# Shaping an antibody against a bacterial ABM domain

Our target is a bacterial protein containing an ABM domain. The site is mainly a stretch of beta strands and neighbouring loops, where Leu38, Val39 and the tyrosines Tyr9 and Tyr55 lie among charged residues such as Lys7, Glu41, Lys46 and Arg51.

Target sequence: MSKVILKGYIIASDFDLAAVKKELAIHILLTRQEEGCLVFEVSQDKKNMNRFNVYEEFTSQEAFNAHQQRLTNTEWGKISSQLKKYYKISDNN

We start from this antibody Fv: VH: QVQLQQSGAELVKPGASVKISCKASGVTLTSYFINWVKQRPGKGLEWIGQIYAYKGSTNYNGKFKGKATLTADKSSSTAYMQLSSLSSEDSAVYFCARMRFSFSEDDEDYWGQGTSVTVSS VL: DIQMTQTTSSLSASLGDRVTISCRASQDIIDFLNWYQQKPDGTVKLLIYYASNLHSGVPSRFSGSGSGTDYSLTISNLEQEDIATYFCQQDFDFPFTFGGGTKLEIK

Predicted complex (target, then binder):
């Protein structure tokens, strides 16, 4: 099993920004506590306030899938489901 | 005020190993990467790899796989780099650094003072 | 690996001058370009990140520009303390790589 790395970004409208900032802070803390999460970093882009850059590392594809399933029943999951997401997933060296 | 304090200079023989320490003060080693960089005279800077101390995830430059091993001890806020099978090409100054990470929410960037390693035949 | 090229290895200028240091990447790095200053005593500090963002505490006479494969660091109103070697660095993809450096001297 190899480490899964996800890099990319999400786009939040001006309407969603306040909710995204609030729920994302909670989401980061909870995700970092997951056994299979090695790295979880999100930052608001310095050039586009509506863009949030995302970097994640999980121990395995199974761990990443479990993380995704947990989100479906969270406030973050509800808010983020309607956001545009642009991710690239890779096996890391 | 945050600092990365590295261990002192090393004079070692070929074939030996050395372990350089990098102690964080003012903050703990938690949710950020500590990077390691090699500087030989006239060769510029080479990124060796990084460690995310929270759960020990590492990313290496392929040129240094097998040469460098990165570890961290959260309880002492210290990151380590071990260099094995030393040769004259390993003579350099080695830095540890919290390099700004484009995906991190904060913009912290600060470097240790460097550790000189001299491999003498 | 992404190669970073600084064609000028050393540069001499006068106090108060404006200087520009160039950096070229072997592929598009989409503004994932940083500039570092290394003082003669070995101290390393970040100046510019994400091609054009000024790092906290860095004087405004430093600025970054460029896009794609071609990037520049500009120092206006050159001061004595700006004697250093300047490195560009990409953090677009692993392994992170540095340019060869440009040594700035004040004549």
């Amino acid at each position: 099993m190899s480490k899964v790395i996800l890099k990319g970004y999400i786009i939040a409208s001006d309407f969603d920004l306040a909710a995204v900032k609030k729920e994302l802070a909670i989401h980061i803390l909870l995700t970092r506590q997951e056994e299979g999460c090695l790295v979880f970093e999100v930052s608001q882009d310095k050039k586009n306030m509506n863009r949030f850059n995302v970097y994640e590392e999980f121990t395995s594809q199974e761990a990443f899938n479990a993380h995704q399933q947990r989100l479906t029943n969270t406030e973050w999951g509800k808010i983020s489901s309607q956001l545009k997401k642009y991710y690239k997933i890779s096996d890391n060296n | 005020q945050v600092q990365l304090q590295q261990s002192g200079a090393e004079l070692v023989k070929p074939g030996a190993s050395v372990k350089i320490s990098c102690k964080a003060s003012g903050v703990t080693l938690t949710s950020y990467f500590i990077n390691w960089v090699k500087q030989r005279p006239g060769k510029g800077l080479e990124w060796i790899g990084q460690i995310y101390a929270y759960k020990g995830s590492t990313n290496y430059n392929g040129k240094f796989k097998g040469k460098a091993t990165l570890t961290a001890d959260k309880s002492s806020s210290t990151a380590y780099m071990q260099l094995s099978s030393l040769s004259s090409e390993d003579s350099a100054v080695y830095f540890c650094a919290r390099m700004r990470f484009s995906f991190s929410e904060d913009d912290e960037d600060y470097w240790g003072q460097g550790t000189s390693v001299t491999v003498s035949s | 690996d992404i190669q970073m090229t600084q064609t000028t290895s050393s540069l001499s200028a006068s106090l108060g001058d404006r200087v520009t240091i160039s950096c070229r990447a072997s592929q598009d790095i989409i503004d994932f370009l940083n500039w570092y200053q290394q003082k003669p005593d070995g101290t390393v500090k970040l100046l510019i990140y994400y091609a054009s963002n000024l790092h906290s505490g860095v004087p405004s006479r430093f600025s970054g520009s460029g896009s794609g494969t071609d990037y520049s660091l500009t120092i206006s109103n050159l001061e004595q303390e700006d004697i250093a070697t300047y490195f560009c660095q990409q953090d677009f993809d692993f392994p992170f790589t540095f340019g060869g450096g440009t040594k700035l001297e004040i004549k």

H: and L: mark the antibody's heavy and light chains, each numbered sequentially, and unprefixed residues belong to the target. Every structure and binding outcome here is computed rather than measured. Each trial modifies the working design, our best so far.

## 1. H:Tyr52→His + H:Phe103→Met

H:Tyr52, in CDR-H2, lies against Leu38 and Val39 and hydrogen-bonds to Glu41. H:Phe103, in CDR-H3, covers Lys7, Asn53, Val54 and Tyr55. This binder is predicted to be a weaker hit than the working design. The pose shifts, histidine keeps only Val39, and methionine lies along Ser43 to Lys46. Either smaller side chain could be responsible.

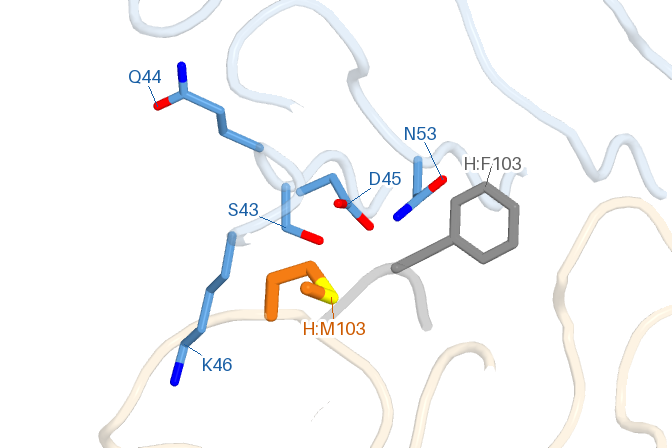
H:Phe103→Met near Ser43, Asp45 and Lys46, with the old binder laid onto the new pose, the old side chain gray, the new orange and the target blue. The close-ups each come from a single predicted structure, whose polar contacts are dashed; the text counts only contacts that most of the models share.

## 2. H:Ser31→Asp

H:Ser31, in CDR-H1, only brushes Arg32 and Glu41. Given aspartate, the variant is expected to roughly equal the working design. The pose shifts, but the new carboxylate finds no lasting partner, so we keep serine.

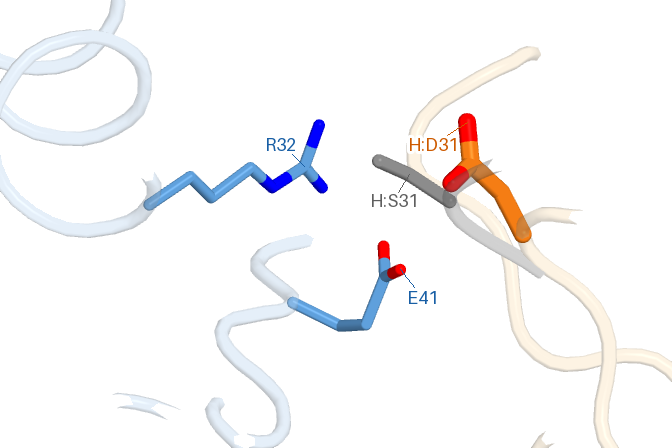
H:Ser31→Asp with Arg32 and Glu41.

## 3. H:Phe103→Asn + L:Ala51→Val

H:Phe103 again gives up its ring over Lys7 and Tyr55, while L:Ala51, in CDR-L2, hardly reaches Lys47. The variant's predicted grip is looser than before. Asparagine hydrogen-bonds to Asp45 and the Gln44 backbone, and valine makes no stable contact. Both trials at H:103 hint that the ring matters, though neither isolates it.

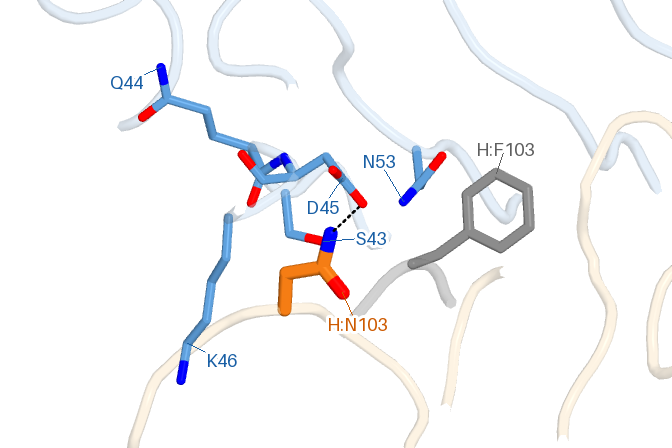
H:Phe103→Asn near Ser43, Gln44 and Asp45, with the old binder laid onto the new pose.

## 4. L:Tyr50→Gly

L:Tyr50, in CDR-L2, rests on Asp45 and Lys47 and hydrogen-bonds to both. With glycine, the binder is predicted to be a stronger hit, and it becomes the working design. Glycine holds nothing itself, but the pose shifts: H:Phe103 meets Asp45, H:Glu105 pairs with Lys46, and L:Ile30 reaches Tyr9. Some heavy-chain hydrogen bonds disappear. Removing the bulky ring may let the whole antibody seat better.

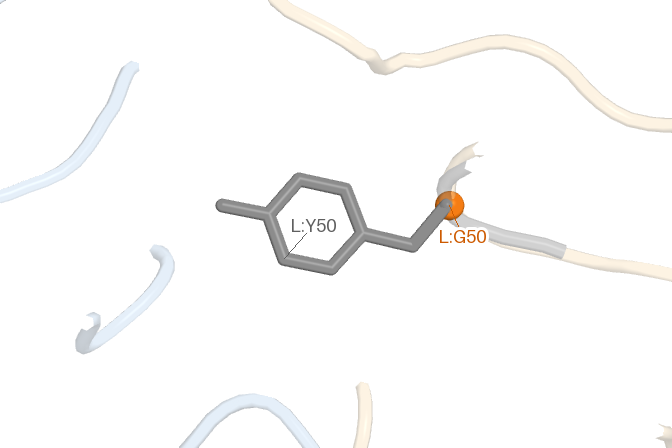
L:Tyr50→Gly, with the old binder laid onto the new pose and no target residue near enough to draw.

## 5. H:Phe101→Lys + H:Ser102→His

In CDR-H3, H:Phe101 spans Val39, Glu41 and Tyr55, while H:Ser102 grazes Glu41 and Ser43. The variant is expected to fall far short of the working design. Lysine forms a salt bridge with Glu41, and the histidine backbone bonds to Ser43. These probably cannot repay the lost aromatic packing, although histidine may share the blame.

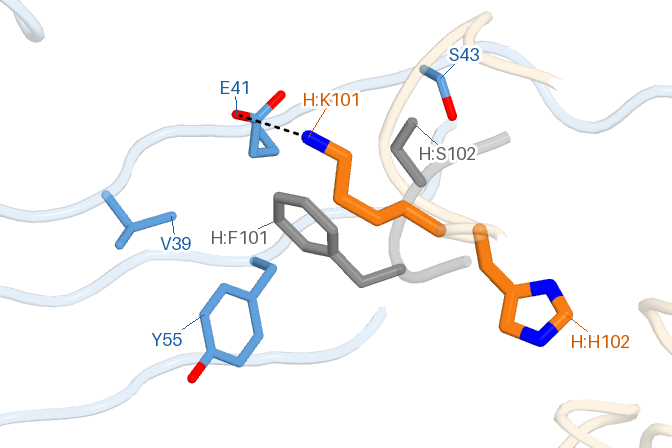
H:Phe101→Lys + H:Ser102→His with Val39, Glu41, Ser43 and Tyr55.

## 6. L:Tyr49→Thr

This framework tyrosine makes only glancing contact with Lys46. The threonine variant's modelled grip is about as tight as before, so tyrosine stays. Threonine has no consistent partner, and H:Glu105 loses its salt bridge to Lys46 while heavy-chain hydrogen bonds form elsewhere. The ring seems dispensable.

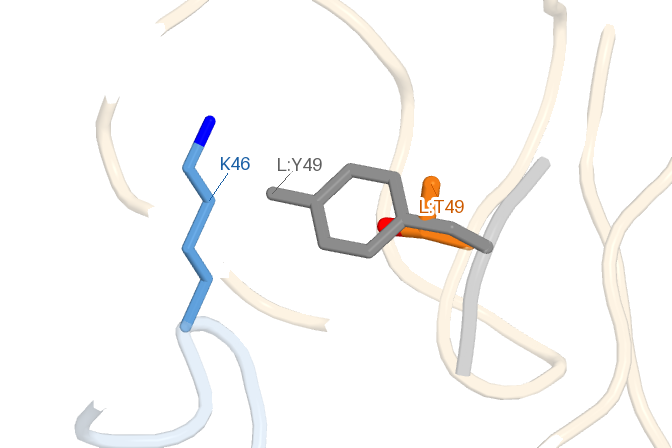
L:Tyr49→Thr beside Lys46.

## 7. H:Asn59→Asp + L:Asp31→Val

H:Asn59, in CDR-H2, hydrogen-bonds to Lys3 and Glu57. L:Asp31, in CDR-L1, forms a salt bridge with Arg51. This binder is predicted to be a far weaker hit. No reliable pose emerges, so we have no new contacts to read. Placing an acid near Glu57 and removing the partner of Arg51 are both plausible causes.

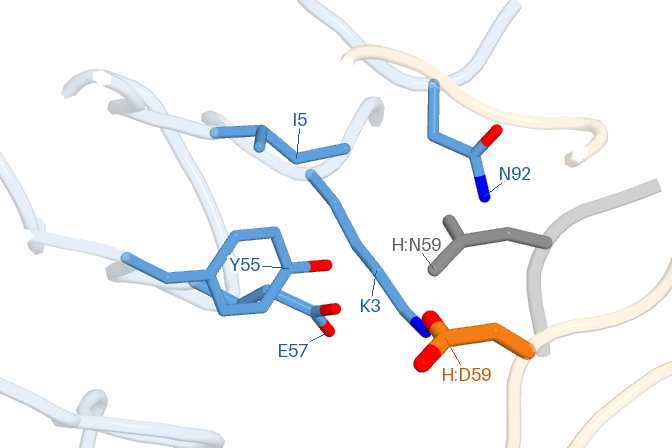
H:Asn59→Asp with Lys3, Tyr55 and Glu57.

## 8. H:Lys55→Val + L:Phe92→Gln

H:Lys55, in CDR-H2, bonds to the Cys37 backbone and leans on Leu38. L:Phe92, in CDR-L3, lies against Lys7 and Lys88. The variant is expected to bind far less well than the working design. Valine keeps Leu38 but cannot make the side-chain hydrogen bond, and glutamine scarcely reaches Lys7. H:Phe101 also slips off Glu41 and Tyr55. Either replacement could be costly.

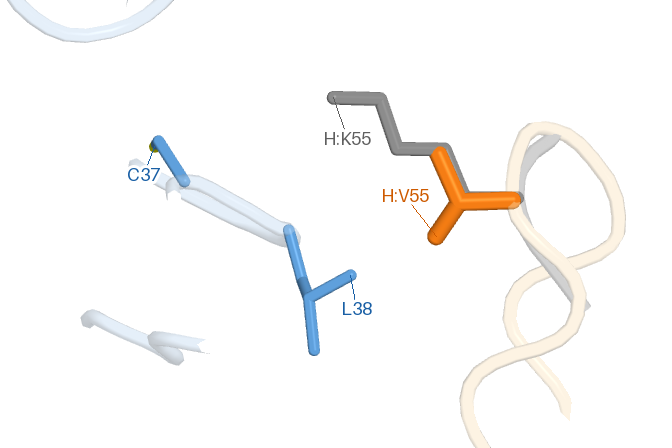
H:Lys55→Val with Cys37 and Leu38.

## 9. L:Phe32→Tyr

L:Phe32, in CDR-L1, nestles against Lys7, Gly8 and Asn53. With just a hydroxyl added, the predicted grip is much looser. Tyrosine keeps Lys7 and bonds to the Gly8 backbone, but loses its packing on Asn53. The spot may be too snug for the extra oxygen, so a new hydrogen bond need not be a net gain.

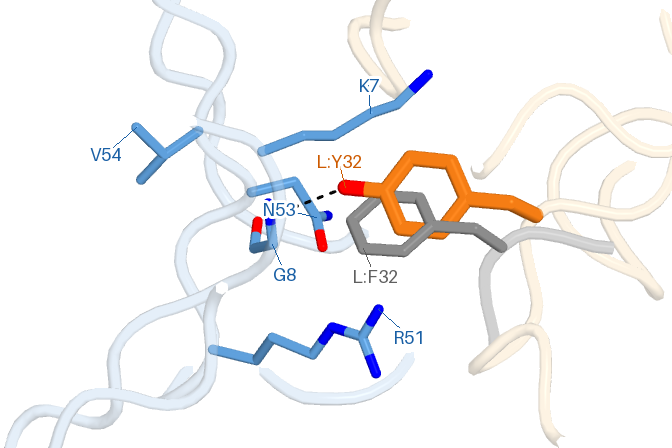
L:Phe32→Tyr with Lys7, Gly8 and Asn53.

## 10. L:Ile30→Trp + L:Phe32→Gln

L:Ile30 sits on Tyr9, its backbone bonded to Arg51, beside L:Phe32 on Lys7, Gly8 and Asn53. This binder is modelled as a far weaker hit. Tryptophan finds no stable contact, glutamine only skims Lys7, and the L:Asp31 salt bridge breaks. Together, the replacements apparently unseat CDR-L1.

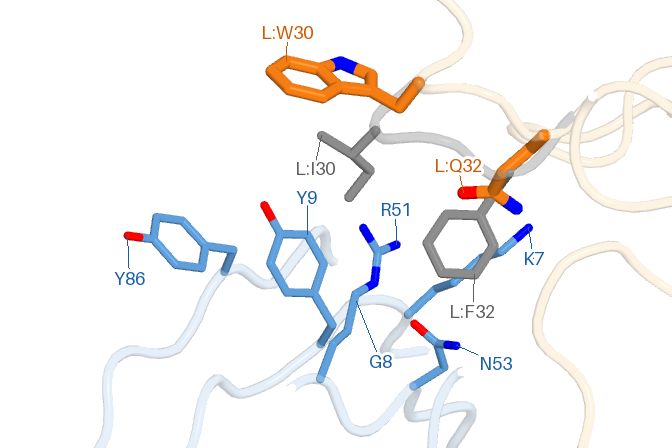
L:Ile30→Trp + L:Phe32→Gln with Lys7, Gly8, Tyr9, Arg51 and Asn53.

## 11. H:Tyr52→Arg + L:Tyr49→Phe

H:Tyr52 now rests on Val39 alone, and L:Tyr49 is just within reach of Lys46. The variant is expected to roughly match the working design, which we retain. Arginine keeps Val39 and bonds to the Leu38 backbone, while phenylalanine settles against Lys46. Losses elsewhere, including H:Phe101 on Tyr55, may offset these gains.

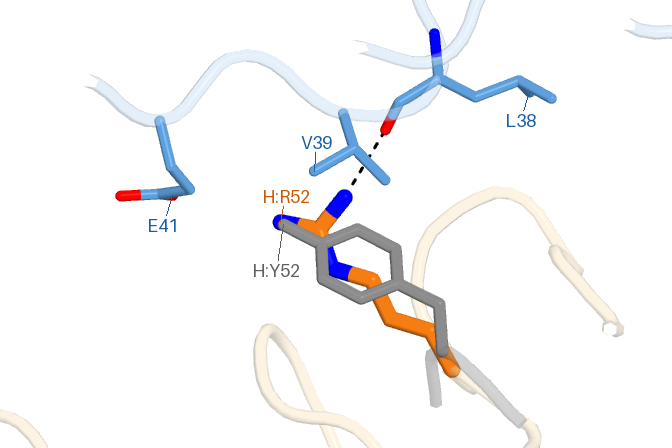
H:Tyr52→Arg with Leu38, Val39 and Glu41.

## 12. L:Ile30→Asn

Here L:Ile30, the partner of Tyr9 and Arg51, changes alone. The variant's computed grip is far looser than before. Asparagine keeps both contacts, yet L:Phe32 leaves Asn53 and L:Phe92 leaves Lys7. A polar amide probably suits the Tyr9 ring less well, and isoleucine may also brace the nearby phenylalanines.

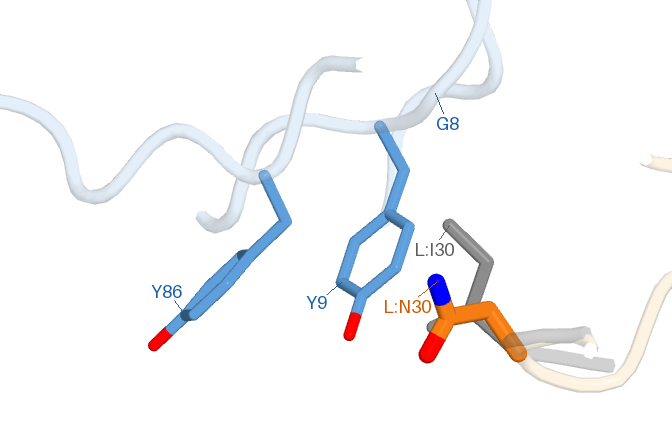
L:Ile30→Asn with Gly8, Tyr9 and Tyr86.

## 13. H:Ser57→Pro + H:Ser104→Arg

H:Ser57, in CDR-H2, touches Leu38 and hydrogen-bonds to Lys3 and Glu57. H:Ser104, in CDR-H3, only brushes Ser43. This binder is predicted to be a stronger hit, and we carry both replacements forward. Proline keeps Leu38 but gives up the hydrogen bonds. Arginine pairs with Glu41, despite nearing the positive Arg32, and H:Ser102 now also rests on Glu41. A stiffer CDR-H2, a better hold on Glu41, or both could explain the gain.

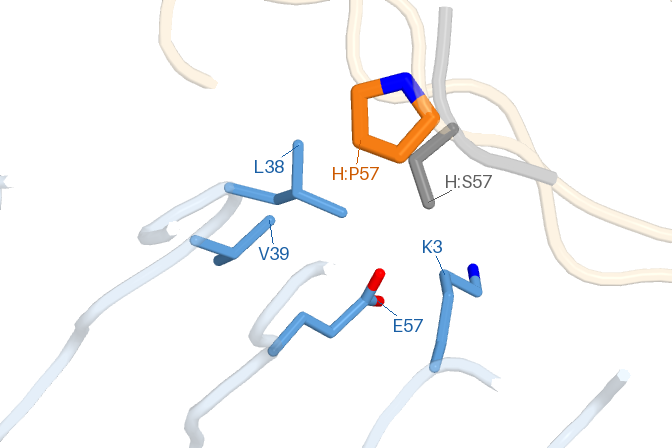
H:Ser57→Pro with Lys3, Leu38, Val39 and Glu57.

## 14. L:Phe94→Thr

L:Phe94, in CDR-L3, touches Ile5, Tyr55 and Asn92. Given threonine, the variant is expected to bind about as well as the working design, so phenylalanine stays. Threonine keeps none of those contacts, which suggests that they contribute little.

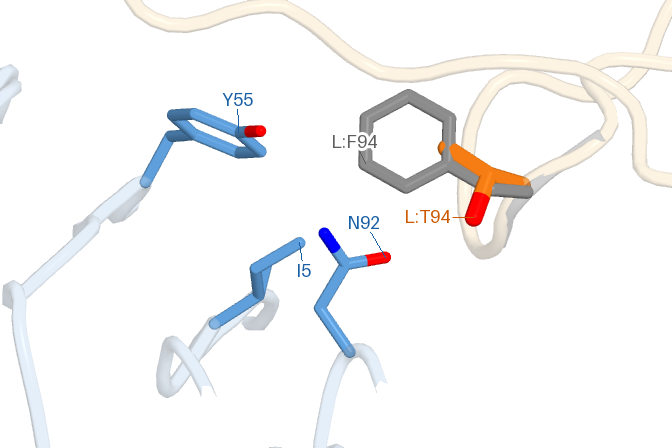
L:Phe94→Thr with Ile5, Tyr55 and Asn92.

## 15. L:Asp31→Lys + L:Phe94→Leu

L:Asp31 pairs with Arg51, and L:Phe94 lies on Ile5, Tyr55 and Asn92. The predicted grip is much looser than before. Lysine has no partner, and leucine merely grazes Ile5 and Asn92. Since threonine is tolerated at L:94, the charge reversal beside Arg51 is the likelier cause, though we never see it alone.

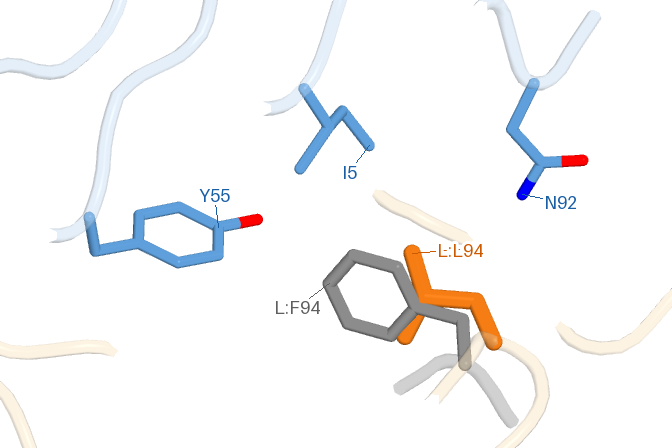
L:Phe94→Leu with Ile5, Tyr55 and Asn92.

## 16. H:Arg104→Asn

H:Arg104 bridges to Glu41 while sitting close to Arg32. With asparagine, the binder is predicted to be a comparable hit, and we keep arginine. The amide hydrogen-bonds to Glu41 and avoids the like charge, so a neutral partner seems sufficient.

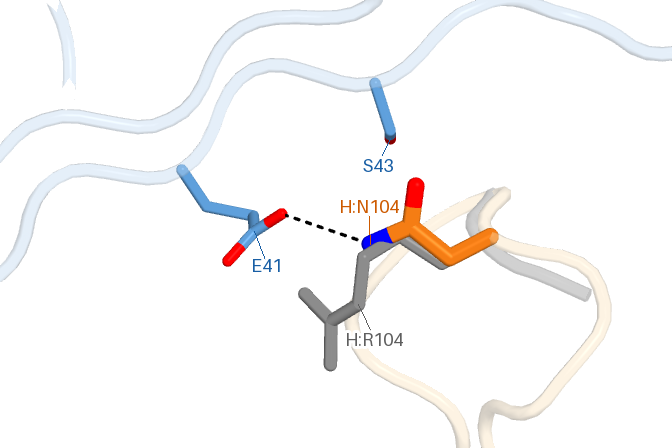
H:Arg104→Asn with Glu41 and Ser43.

## 17. H:Asn59→Asp

H:Asn59, bonded to Lys3 and Glu57, now changes by itself. The variant is expected to roughly equal the working design, which stands. Aspartate's attraction to Lys3 plausibly cancels its repulsion from Glu57. This points toward L:Asp31→Val as the trouble in trial 7, although the working design has since changed.

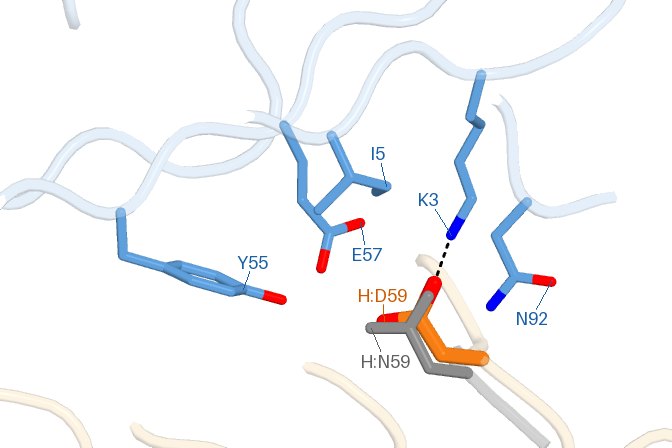
H:Asn59→Asp with Lys3, Tyr55 and Glu57.

## 18. H:Ser102→Ala + L:Asn53→Ser

H:Ser102 rests on Glu41, while L:Asn53, in CDR-L2, lies against Lys47 and bonds to its backbone. The modelled grip is far looser than before. Alanine keeps Glu41 and gains a backbone bond to Ser43, but H:Phe103 loses its own, along with Asp45. The shorter serine hardly reaches Lys47. Either disturbance might account for the drop.

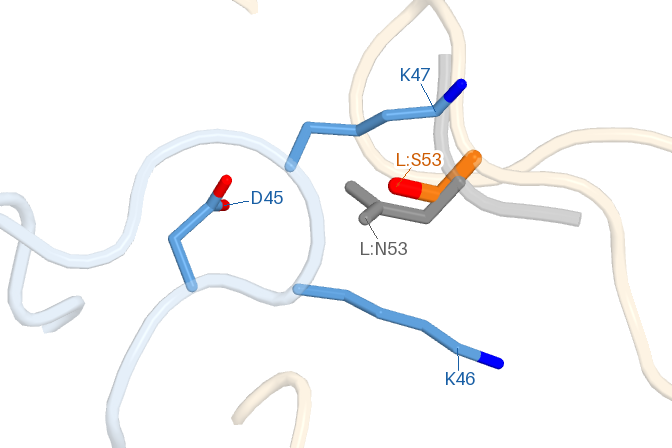
L:Asn53→Ser with Asp45, Lys46 and Lys47.

## The resulting design

The best design comes from trial 13 and carries L:Tyr50→Gly + H:Ser57→Pro + H:Ser104→Arg. It has a confidently modelled interface and is predicted to bind far better than our starting antibody.

Final sequence: VH: QVQLQQSGAELVKPGASVKISCKASGVTLTSYFINWVKQRPGKGLEWIGQIYAYKGPTNYNGKFKGKATLTADKSSSTAYMQLSSLSSEDSAVYFCARMRFSFREDDEDYWGQGTSVTVSS VL: DIQMTQTTSSLSASLGDRVTISCRASQDIIDFLNWYQQKPDGTVKLLIYGASNLHSGVPSRFSGSGSGTDYSLTISNLEQEDIATYFCQQDFDFPFTFGGGTKLEIK

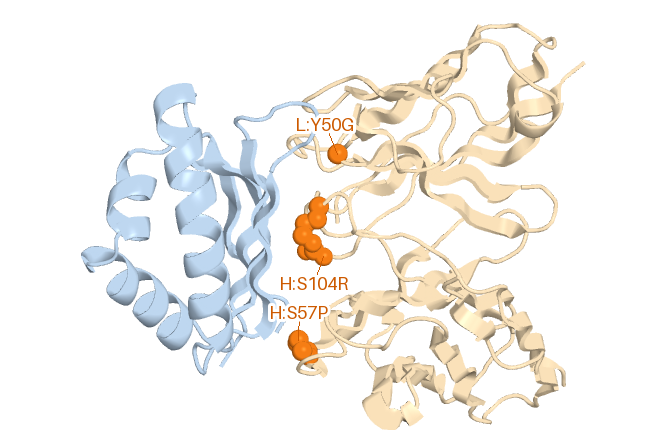
The whole final complex, with the target pale blue, the binder pale orange and the side chains changed from the start as orange spheres.

## What this target wants

The predictions most clearly favor a closely fitted, nonpolar CDR-L1: isoleucine at L:30 against Tyr9, and phenylalanine at L:32 against Lys7, Gly8 and Asn53. They also favor glycine over tyrosine at L:50, apparently to make room.

On less direct evidence, they favor an acid at L:31 for Arg51, and aromatic rings at H:101 over Val39 and Tyr55, at H:103 by Ser43 and Asp45, and at L:92 between Lys7 and Lys88. Proline at H:57 on Leu38 does well alongside arginine or asparagine at H:104 for Glu41. H:Lys55, H:Ser102 and L:Asn53 are best retained, while H:31, H:59, L:49 and L:94 accept the single replacements tried.

Above all, the predictions argue against adding polar groups at L:30 or L:32, placing a positive charge opposite Arg51, and trading well-seated rings for isolated hydrogen bonds or salt bridges.